# An antibody Fv against a TusA family sulfurtransferase

An arginine stood out on one helix of the target, a sulfurtransferase TusA family protein, offering a positive charge, several hydrogen-bond donors and a long stem to pack against. The binder facing it was an antibody Fv, its heavy and light chains each numbered sequentially.

Target: MPVVRAKKEIRGLGNGDILEILATDPGSVKDIPAWANRVGHEFLETVDEDGLFRHYVKKSQKEEA

Starting design: VH: EVQLQQFGAELVKPGASVKISCKASGYTFTDDLMDWVKQSHGKSLEWIGDIFPGNGDTVYNQKFKGKATLTVDKSSSTAYMELRSLTSEDTAIYYCAREGDYGMEHWGQGTSVTVSS VL: DIVMTQSPSSLSVSAGEKVTMSCKSSQSLGSSFFGKGGAAWYQQKPGQPPKLLISGASDRFSGVPDRFTGSGSGTDFTLTISSVQAEDLAVYYCQNLTFTTPTFGAGTKLELK

Folding the sequences together gives this model.
Amino acid sequence: MPVVRAKKEIRGLGNGDILEILATDPGSVKDIPAWANRVGHEFLETVDEDGLFRHYVKKSQKEEA
Amino acid sequence: EVQLQQFGAELVKPGASVKISCKASGYTFTDDLMDWVKQSHGKSLEWIGDIFPGNGDTVYNQKFKGKATLTVDKSSSTAYMELRSLTSEDTAIYYCAREGDYGMEHWGQGTSVTVSS
Amino acid sequence: DIVMTQSPSSLSVSAGEKVTMSCKSSQSLGSSFFGKGGAAWYQQKPGQPPKLLISGASDRFSGVPDRFTGSGSGTDFTLTISSVQAEDLAVYYCQNLTFTTPTFGAGTKLELK
Repeated sequence: MPVVRAKKEIRGLGNGDILEILATDPGSVKDIPAWANRVGHEFLETVDEDGLFRHYVKKSQKEEA
Repeated sequence: EVQLQQFGAELVKPGASVKISCKASGYTFTDDLMDWVKQSHGKSLEWIGDIFPGNGDTVYNQKFKGKATLTVDKSSSTAYMELRSLTSEDTAIYYCAREGDYGMEHWGQGTSVTVSS
Repeated sequence: DIVMTQSPSSLSVSAGEKVTMSCKSSQSLGSSFFGKGGAAWYQQKPGQPPKLLISGASDRFSGVPDRFTGSGSGTDFTLTISSVQAEDLAVYYCQNLTFTTPTFGAGTKLELK
């Protein structure tokens, strides 16, 4: 479950650290920025390498409940 | 193999606090979120919050901020939840659950907290 | 918070019958990234903690019998038990397994006639 993994992984990072999310689903291109913005992290970019999408999200100090 | 051990019952007076424990085994305690869930008699499940044991970072359901405090002791692989200022509305079973890749994959047996005068 | 609405509140069926129960979310849980949706299903037998059955709307968790089938996407999710057995007597909860506060439905109680 990508969202469960991303939620868990970013909890272990320090503020300012960058999370790399690997996905092969084209839907991730829209969904990762939407997720990051909703939970208060900074979406940086997506790099498409022949159908492997690398999403970069920077952890923010904001806390969500 | 994954086990979350909780003790079965706490009887407490209104206005007091209680601290309940959840001892984890069978996995790397610091790698996965630990969720806490309330179940009142005849009611559904309510998520209280979670803790990342690796660094102690917590997220609370807004309804439970000020009521619940989540902590861990990494050396004993034990998660704790303290409930303060107890009222009859806090009478419930409280579960810890390990969040894995599929959701809340493993649950403790629950601790029954009864608040009575 | 995402509201998860389950129906019916209870079902009474004979052993061997097919059972279908519904879970509807107040917002879409589904996208390509989240699979068919961020819905999970749990079984709670009397006196026991909940047990994970289904994740990602349709993925059976380890050890779950194949008579349990999850389906749906977006806002509409279904749990089906193809041939109910006596040990399936339980309350079934759906859960929002998304990026927001986890929320649970009120449950569907399965009883045998």

Nothing was measured in a laboratory: every structure was computed, and every outcome was a prediction.

In the starting model that arginine, target R11, formed salt bridges with heavy-chain D50 and D57 and lay against heavy-chain L33, F52 and V59. The light chain reached toward target V3, D31, W35 and R38. Each mutant was made from the running best and compared with it.

## The heavy chain beside target R11

Following L to Y at heavy-chain position 33 and Q to E at light-chain position 27, the target was predicted to be bound worse than by the starting design. The leucine, in CDR-H1, had packed against target R11, while the glutamine had no lasting contact. The mutant gave no reliable pose from which to apportion the loss.

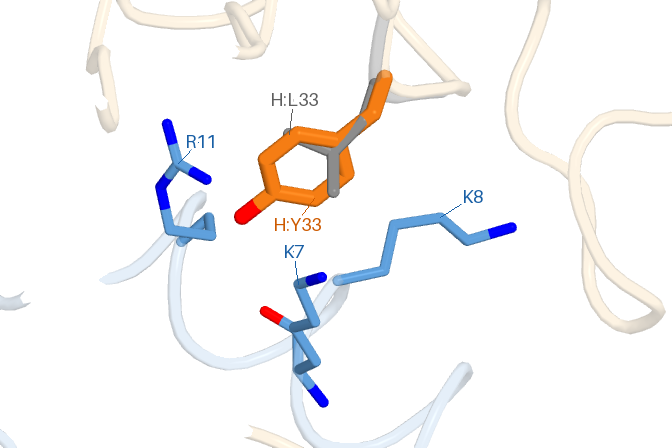
L to Y at heavy-chain position 33, overlaid on the earlier pose, with the old side chain gray, the new one orange and target K7, K8 and R11 blue. Only one of the repeated predictions is pictured each time, with dashes for its possible hydrogen bonds; the text counts only contacts that most of the models share.

With L to Y at heavy-chain position 33 alone, the binder was expected to hold the target less strongly, and again its placement was uncertain. The tyrosine was therefore enough to do harm, perhaps because its rigid ring fitted beside target R11 less well than leucine.

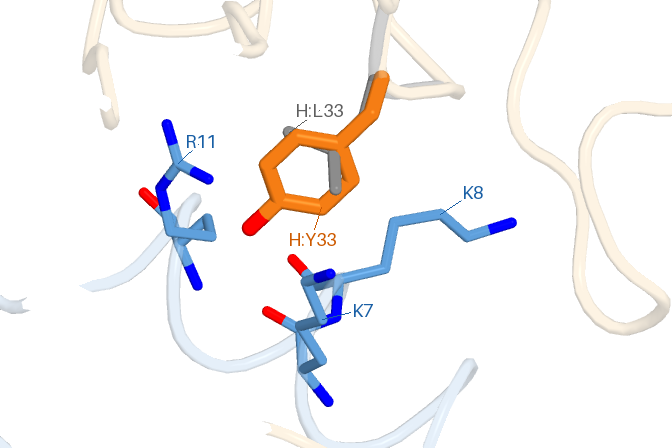
L to Y at heavy-chain position 33, overlaid on the earlier pose near target K7, K8 and R11.

## The light-chain loops and the neighboring CDR-H1

When F to L at position 61, T to N at position 100 and T to A at position 101 were engineered into the light chain, the Fv became a far tighter predicted partner and the new running best. Position 61 had no stable contact before or after. In CDR-L3, position 100 moved from target R38 to V39, and the alanine settled against target A65, which the threonine had only grazed. Light-chain S31 gained hydrogen bonds to target G27 and D31, although heavy-chain D101 lost its salt bridge to target R5. A smaller side chain may have allowed closer seating, but no mutation could be credited individually.

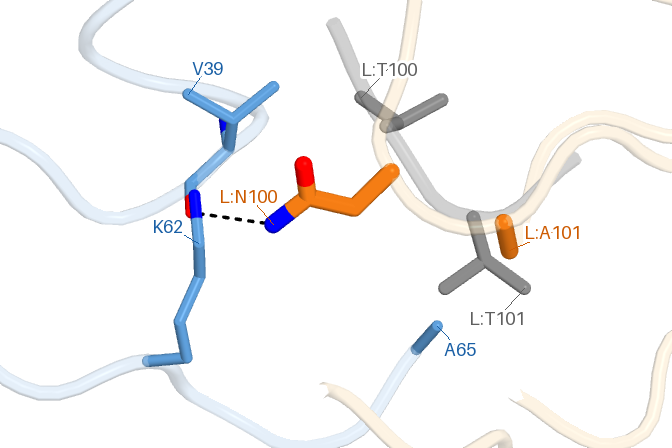
T to N at light-chain position 100 and T to A at 101 near target V39, K62 and A65, with the old binder overlaid on the new pose.

Set against the running best, F to E at light-chain position 33 improved predicted binding and was carried forward. The phenylalanine, in CDR-L1, had covered a patch including target P2, A23, S28, D31 and I32. The glutamate gave up that packing and made a backbone hydrogen bond to target D25, despite their like charges. Neighboring light-chain S32 gained contacts with target G27 and D31, so shedding the ring may have let the loop settle better. The acid's own contacts did not explain the gain.

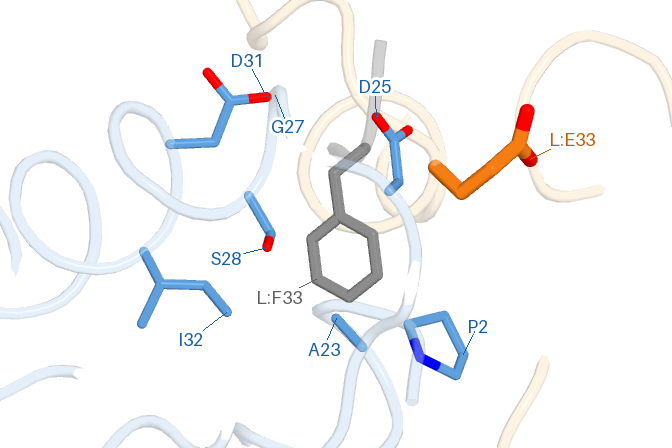
F to E at light-chain position 33, with target P2, A23, D25, G27, S28, D31 and I32.

On this new background, L to Y at heavy-chain position 33 reduced predicted binding. The leucine had packed on target K7 and R11; the tyrosine packed on K8 and R11 and hydrogen-bonded to the arginine. But the pose shifted, heavy-chain F52 came away from target R11 and G12, and heavy-chain N55 lost its bond to the R11 backbone. The new bond apparently did not repay the disturbance around it.

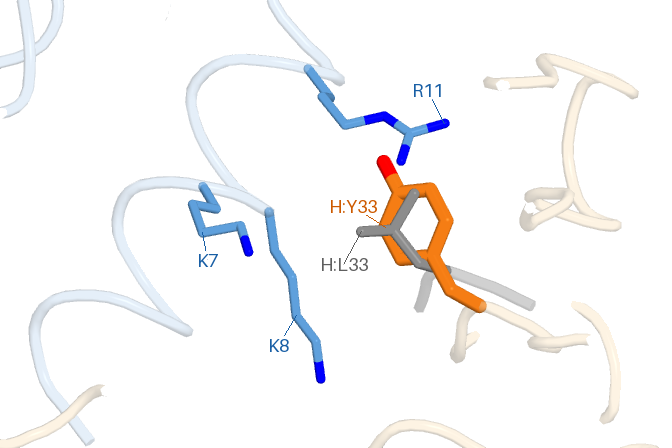
L to Y at heavy-chain position 33, with target K7, K8 and R11.

## Contacts along the target's first helix

With D to Y at position 50 and Y to F at position 102 of the heavy chain, the modelled interaction was severely undermined, leaving no dependable pose. D50 had formed a salt bridge with target R11, whereas Y102 had only brushed target V4. Losing the charge pair seemed the likelier cause, though the two were not separated.

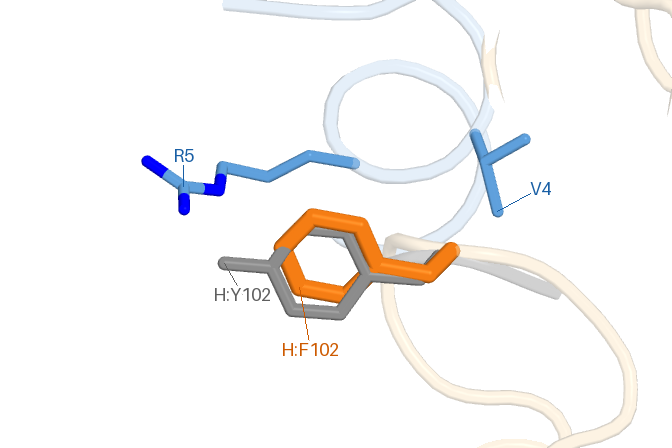
Y to F at heavy-chain position 102, overlaid on the earlier pose near target V4 and R5.

After D to W at heavy-chain position 32, L to V at heavy-chain position 33 and F to Y at light-chain position 34, predicted binding was far worse, with no trustworthy pose. The aspartate had paired with target K8, and the leucine had packed on K7 and R11. The phenylalanine had nestled among target P2, V3, A6, I21, I32 and W35, a hydrophobic setting in which a hydroxyl could be costly. Any of the three might have been responsible.

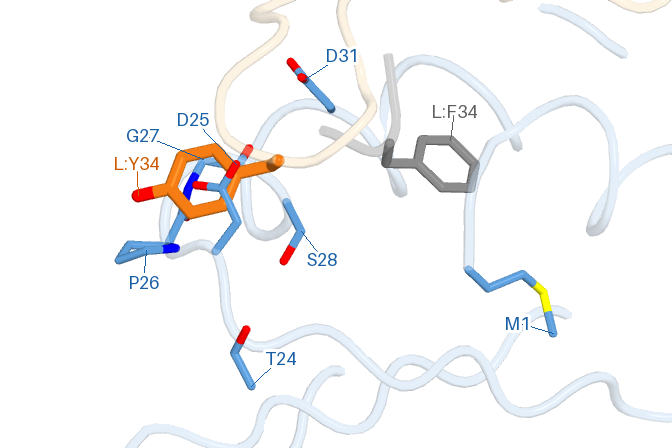
F to Y at light-chain position 34, overlaid on the earlier pose near target M1, D25, G27, S28 and D31.

Given G to S at position 35 and L to Y at position 97 of the light chain, the binder was predicted to bind less strongly. The serine gained a hydrogen bond to target D31, which the glycine had scarcely reached. The tyrosine, however, gave up the leucine's packing on target V4 and only skimmed K7. Lost hydrophobic contact may have outweighed the polar gain, although the glycine's flexibility could also have mattered.

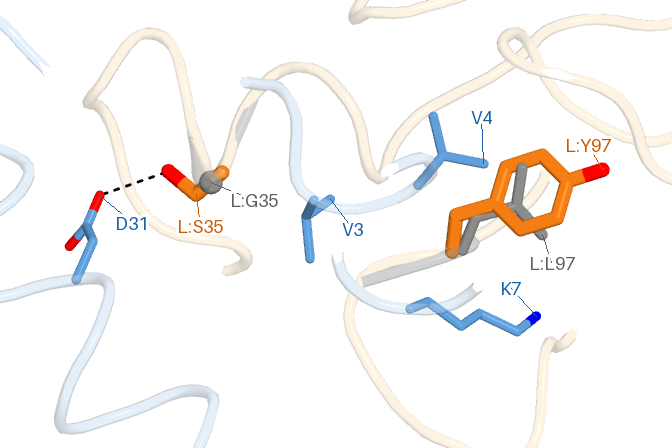
L to Y at light-chain position 97 and G to S at 35, with target V3, V4, K7 and D31.

## Around target W35, R38 and R11

Introducing S to H at position 31 and F to T at position 99 of the light chain made a tighter predicted partner, which became the running best. The histidine kept the backbone hydrogen bond to target D31, and the threonine packed on target R38 as the ring had. The gains lay elsewhere: light-chain S28 and L97 made backbone hydrogen bonds to target R38 and K7, respectively, and heavy-chain D57 paired with target K62. This suggested a subtle reseating, attributable to neither mutation alone.

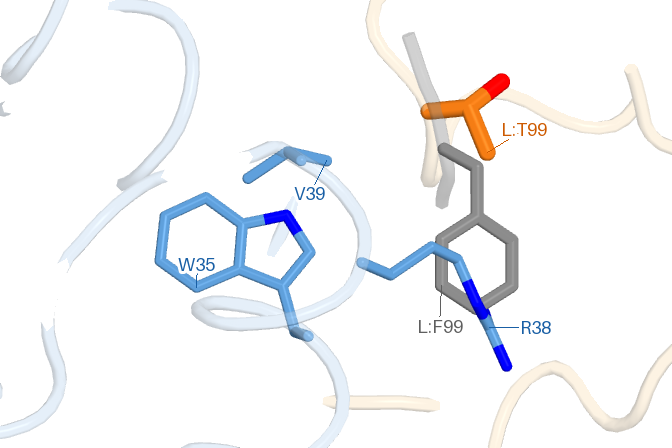
F to T at light-chain position 99, with target W35, R38 and V39.

Compared with the running best, D to E at heavy-chain position 50 with G to V at light-chain position 37 was computed to bind far worse and could not be placed reliably. Glutamate kept the charge that had paired with target R11 but extended its reach. Valine added bulk where glycine had lightly touched target P2, V3 and V4. Either could have crowded a close fit.

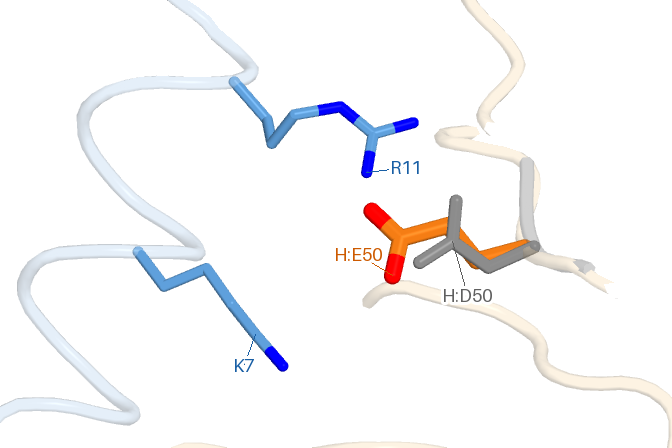
D to E at heavy-chain position 50, overlaid on the earlier pose near target K7 and R11.

The mutation T to A at light-chain position 98 did essentially nothing to predicted binding and was not retained. The alanine kept the hydrogen bond to target W35 and added packing on target V3. Because that bond came from the binder's backbone, the threonine side chain was probably dispensable.

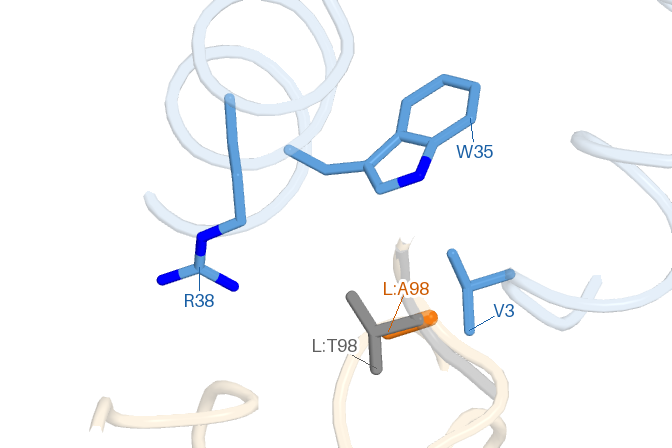
T to A at light-chain position 98, with target V3, W35 and R38.

With Q to D at position 27 and T to Y at position 98 of the light chain, the modelled interaction was about as strong as before, so the running best stood. The aspartate turned a glancing contact with target R38 into a salt bridge, but light-chain S28 lost its bond to that arginine, possibly an even trade. The tyrosine packed on target V3 and W35 and, like alanine, preserved the backbone bond.

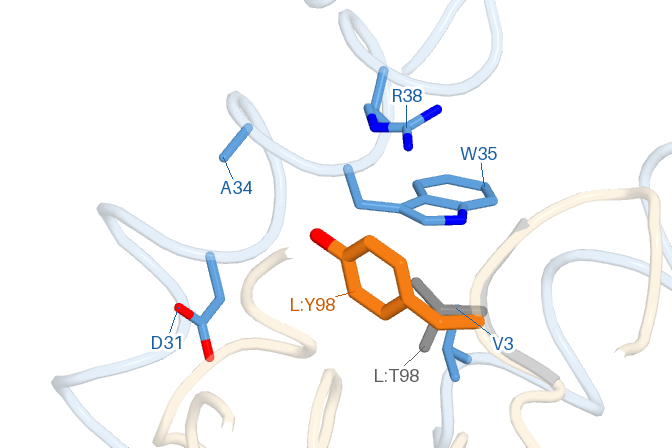
T to Y at light-chain position 98, with target V3, D31, A34, W35 and R38.

## The heavy-chain loops over the basic face

Following L to F at position 33, N to G at position 55 and E to P at position 99 of the heavy chain, the target was predicted to be bound worse, and in a different pose. The phenylalanine lay on target V4 and K8 instead of R11, and the glycine lost the asparagine's bond to the R11 backbone. The proline packed on R11 but could not replace the glutamate's salt bridge to target K7. Losing these directional contacts may have let the Fv slip.

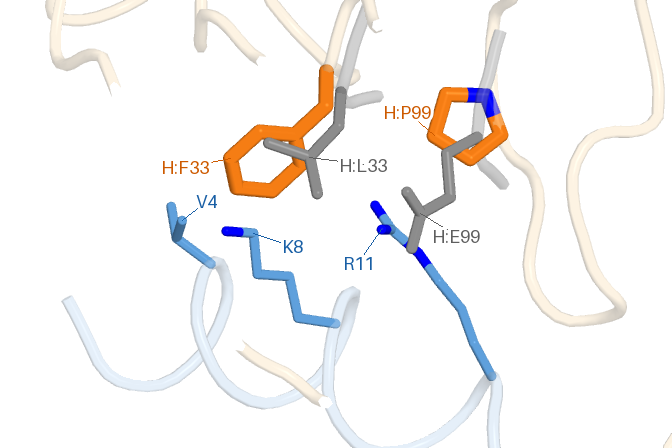
L to F at heavy-chain position 33 and E to P at 99 near target V4, K8 and R11, with the old binder overlaid on the new pose.

Carrying L to Q at position 33, D to E at position 50 and F to M at position 52 of the heavy chain, the binder was expected to bind far less strongly, and no convincing pose emerged. All three original residues had contacted target R11, with F52 also covering G12. Changing polarity, reach and shape together probably dismantled the arginine's cradle.

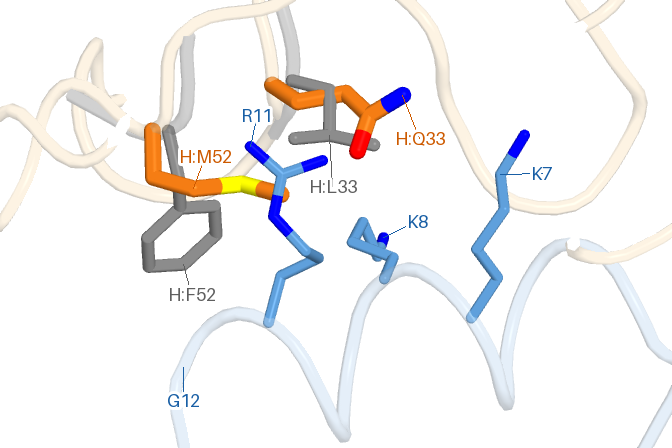
F to M at heavy-chain position 52 and L to Q at 33, overlaid on the earlier pose near target K7, K8, R11 and G12.

Engineering D to G at heavy-chain position 101 produced a looser predicted partner. This CDR-H3 aspartate had packed on target R5 and formed a salt bridge with K8; glycine offered only a backbone bond to target M1. Light-chain F34 also lost its backbone bond to target V3. The acid thus appeared to help hold this basic helix in register.

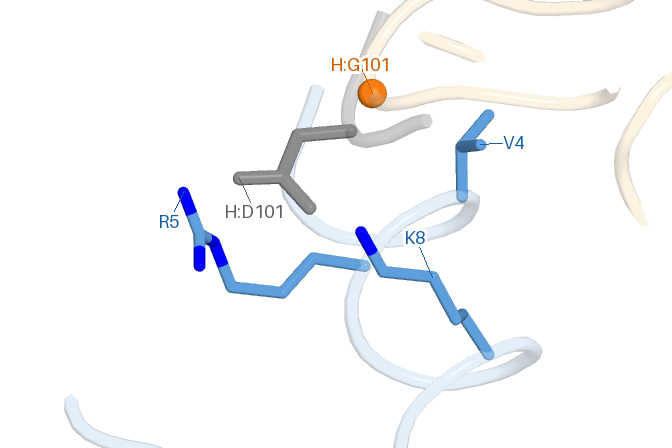
D to G at heavy-chain position 101, with target V4, R5 and K8.

## CDR-L1 and CDR-H3 near the target's N terminus

Relative to the running best, Y to E at heavy-chain position 102 with S to D at light-chain position 32 weakened predicted binding. Position 102 remained marginal, brushing target M1 instead of V4. The serine had hydrogen-bonded to target D31, whereas the aspartate bonded to the target S28 backbone and brought negative charge close to both D25 and D31. Light-chain H31 and F34 lost backbone bonds as well. Repulsion was a plausible cause, though the aspartate was not tested alone.

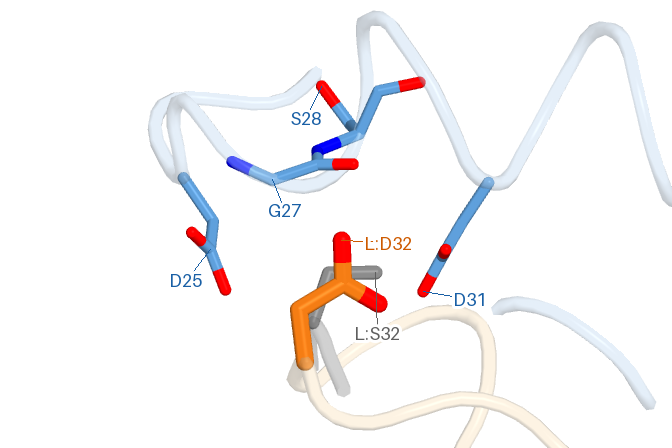
S to D at light-chain position 32, with target D25, G27, S28 and D31.

Combining L to Y at heavy-chain position 33 with G to L at light-chain position 38 sharply reduced predicted binding and left the pose unresolved. The tyrosine, replacing leucine against target R11, had already been unfavorable alone on earlier backgrounds. The new leucine may have deepened the loss by adding bulk where glycine had just reached target V3 and V4.

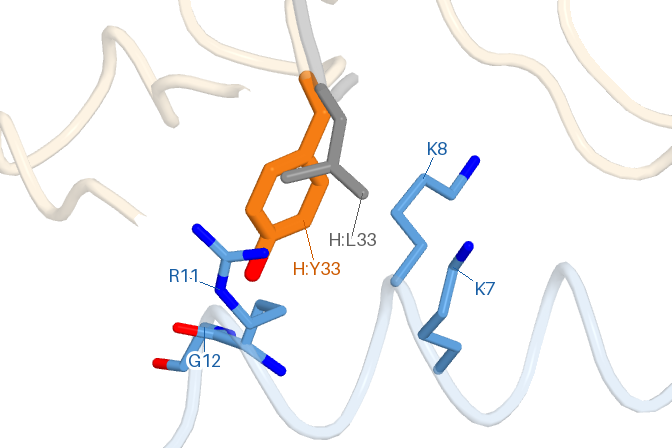
L to Y at heavy-chain position 33, overlaid on the earlier pose near target K7, K8, R11 and G12.

With D to G at heavy-chain position 101 and P to Y at light-chain position 102, the modelled interaction was greatly undermined. The glycine again traded contacts with target R5 and K8 for a backbone bond to M1. The tyrosine packed on and hydrogen-bonded to target K7, which the proline had hardly touched, but light-chain L97 lost its packing on target V4. Since the glycine alone had cost less, replacing the proline probably added harm, perhaps by reshaping CDR-L3.

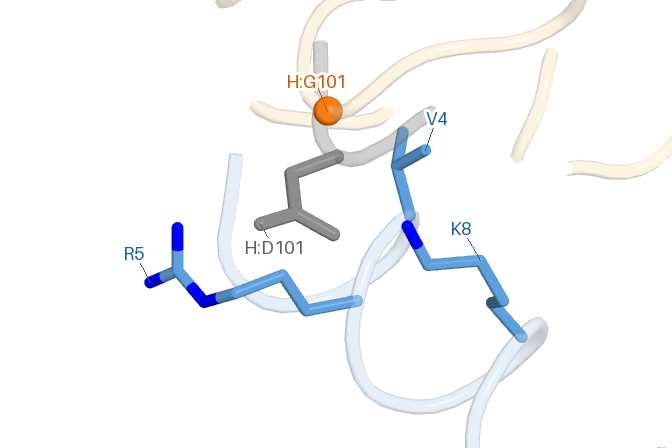
D to G at heavy-chain position 101, with target V4, R5 and K8.

## The interface as a whole

The best design kept the starting heavy chain. Its light chain carried S to H at position 31, F to E at 33, F to L at 61, F to T at 99, T to N at 100 and T to A at 101. It was predicted to bind far better than the start, with a confidently modelled interface.

Final design: VH: EVQLQQFGAELVKPGASVKISCKASGYTFTDDLMDWVKQSHGKSLEWIGDIFPGNGDTVYNQKFKGKATLTVDKSSSTAYMELRSLTSEDTAIYYCAREGDYGMEHWGQGTSVTVSS VL: DIVMTQSPSSLSVSAGEKVTMSCKSSQSLGHSEFGKGGAAWYQQKPGQPPKLLISGASDRLSGVPDRFTGSGSGTDFTLTISSVQAEDLAVYYCQNLTTNAPTFGAGTKLELK

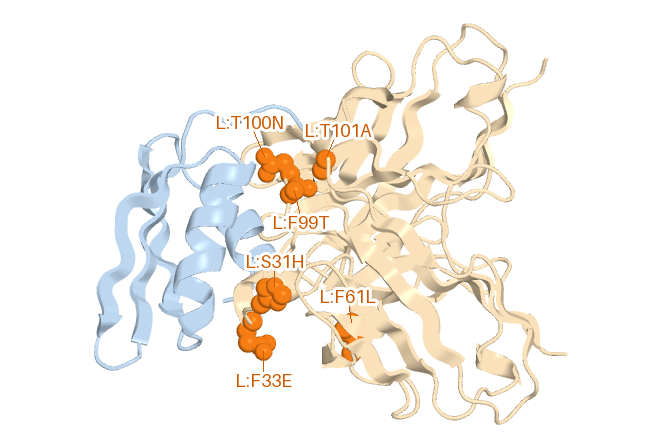
The whole final complex, with the target pale blue, the binder pale orange and the side chains that differ from the start as orange spheres.

The predictions favored acids facing the target's basic helix: heavy-chain D50 and D57 at R11, D32 and D101 at K8, and E99 at K7. They also favored keeping heavy-chain L33, F52 and N55 around target R11. Every mutant altering heavy-chain position 33 or 50 fared worse, although only tyrosine at 33 was tested alone.

On the light chain, the favored design placed F34 in the target's hydrophobic pocket, L97 on target V4 and a small neutral hydrogen-bonding residue, S32, at target D31. Glutamate was preferred to phenylalanine at light-chain position 33, modest side chains at 99 to 101 accompanied gains, and position 98 tolerated both small and large residues.

With the caution due to combined mutations, the predictions argued against replacing light-chain glycines 35, 37 and 38 or P102, against an acid at light-chain position 32, and against new hydrogen bonds bought at the expense of established packing.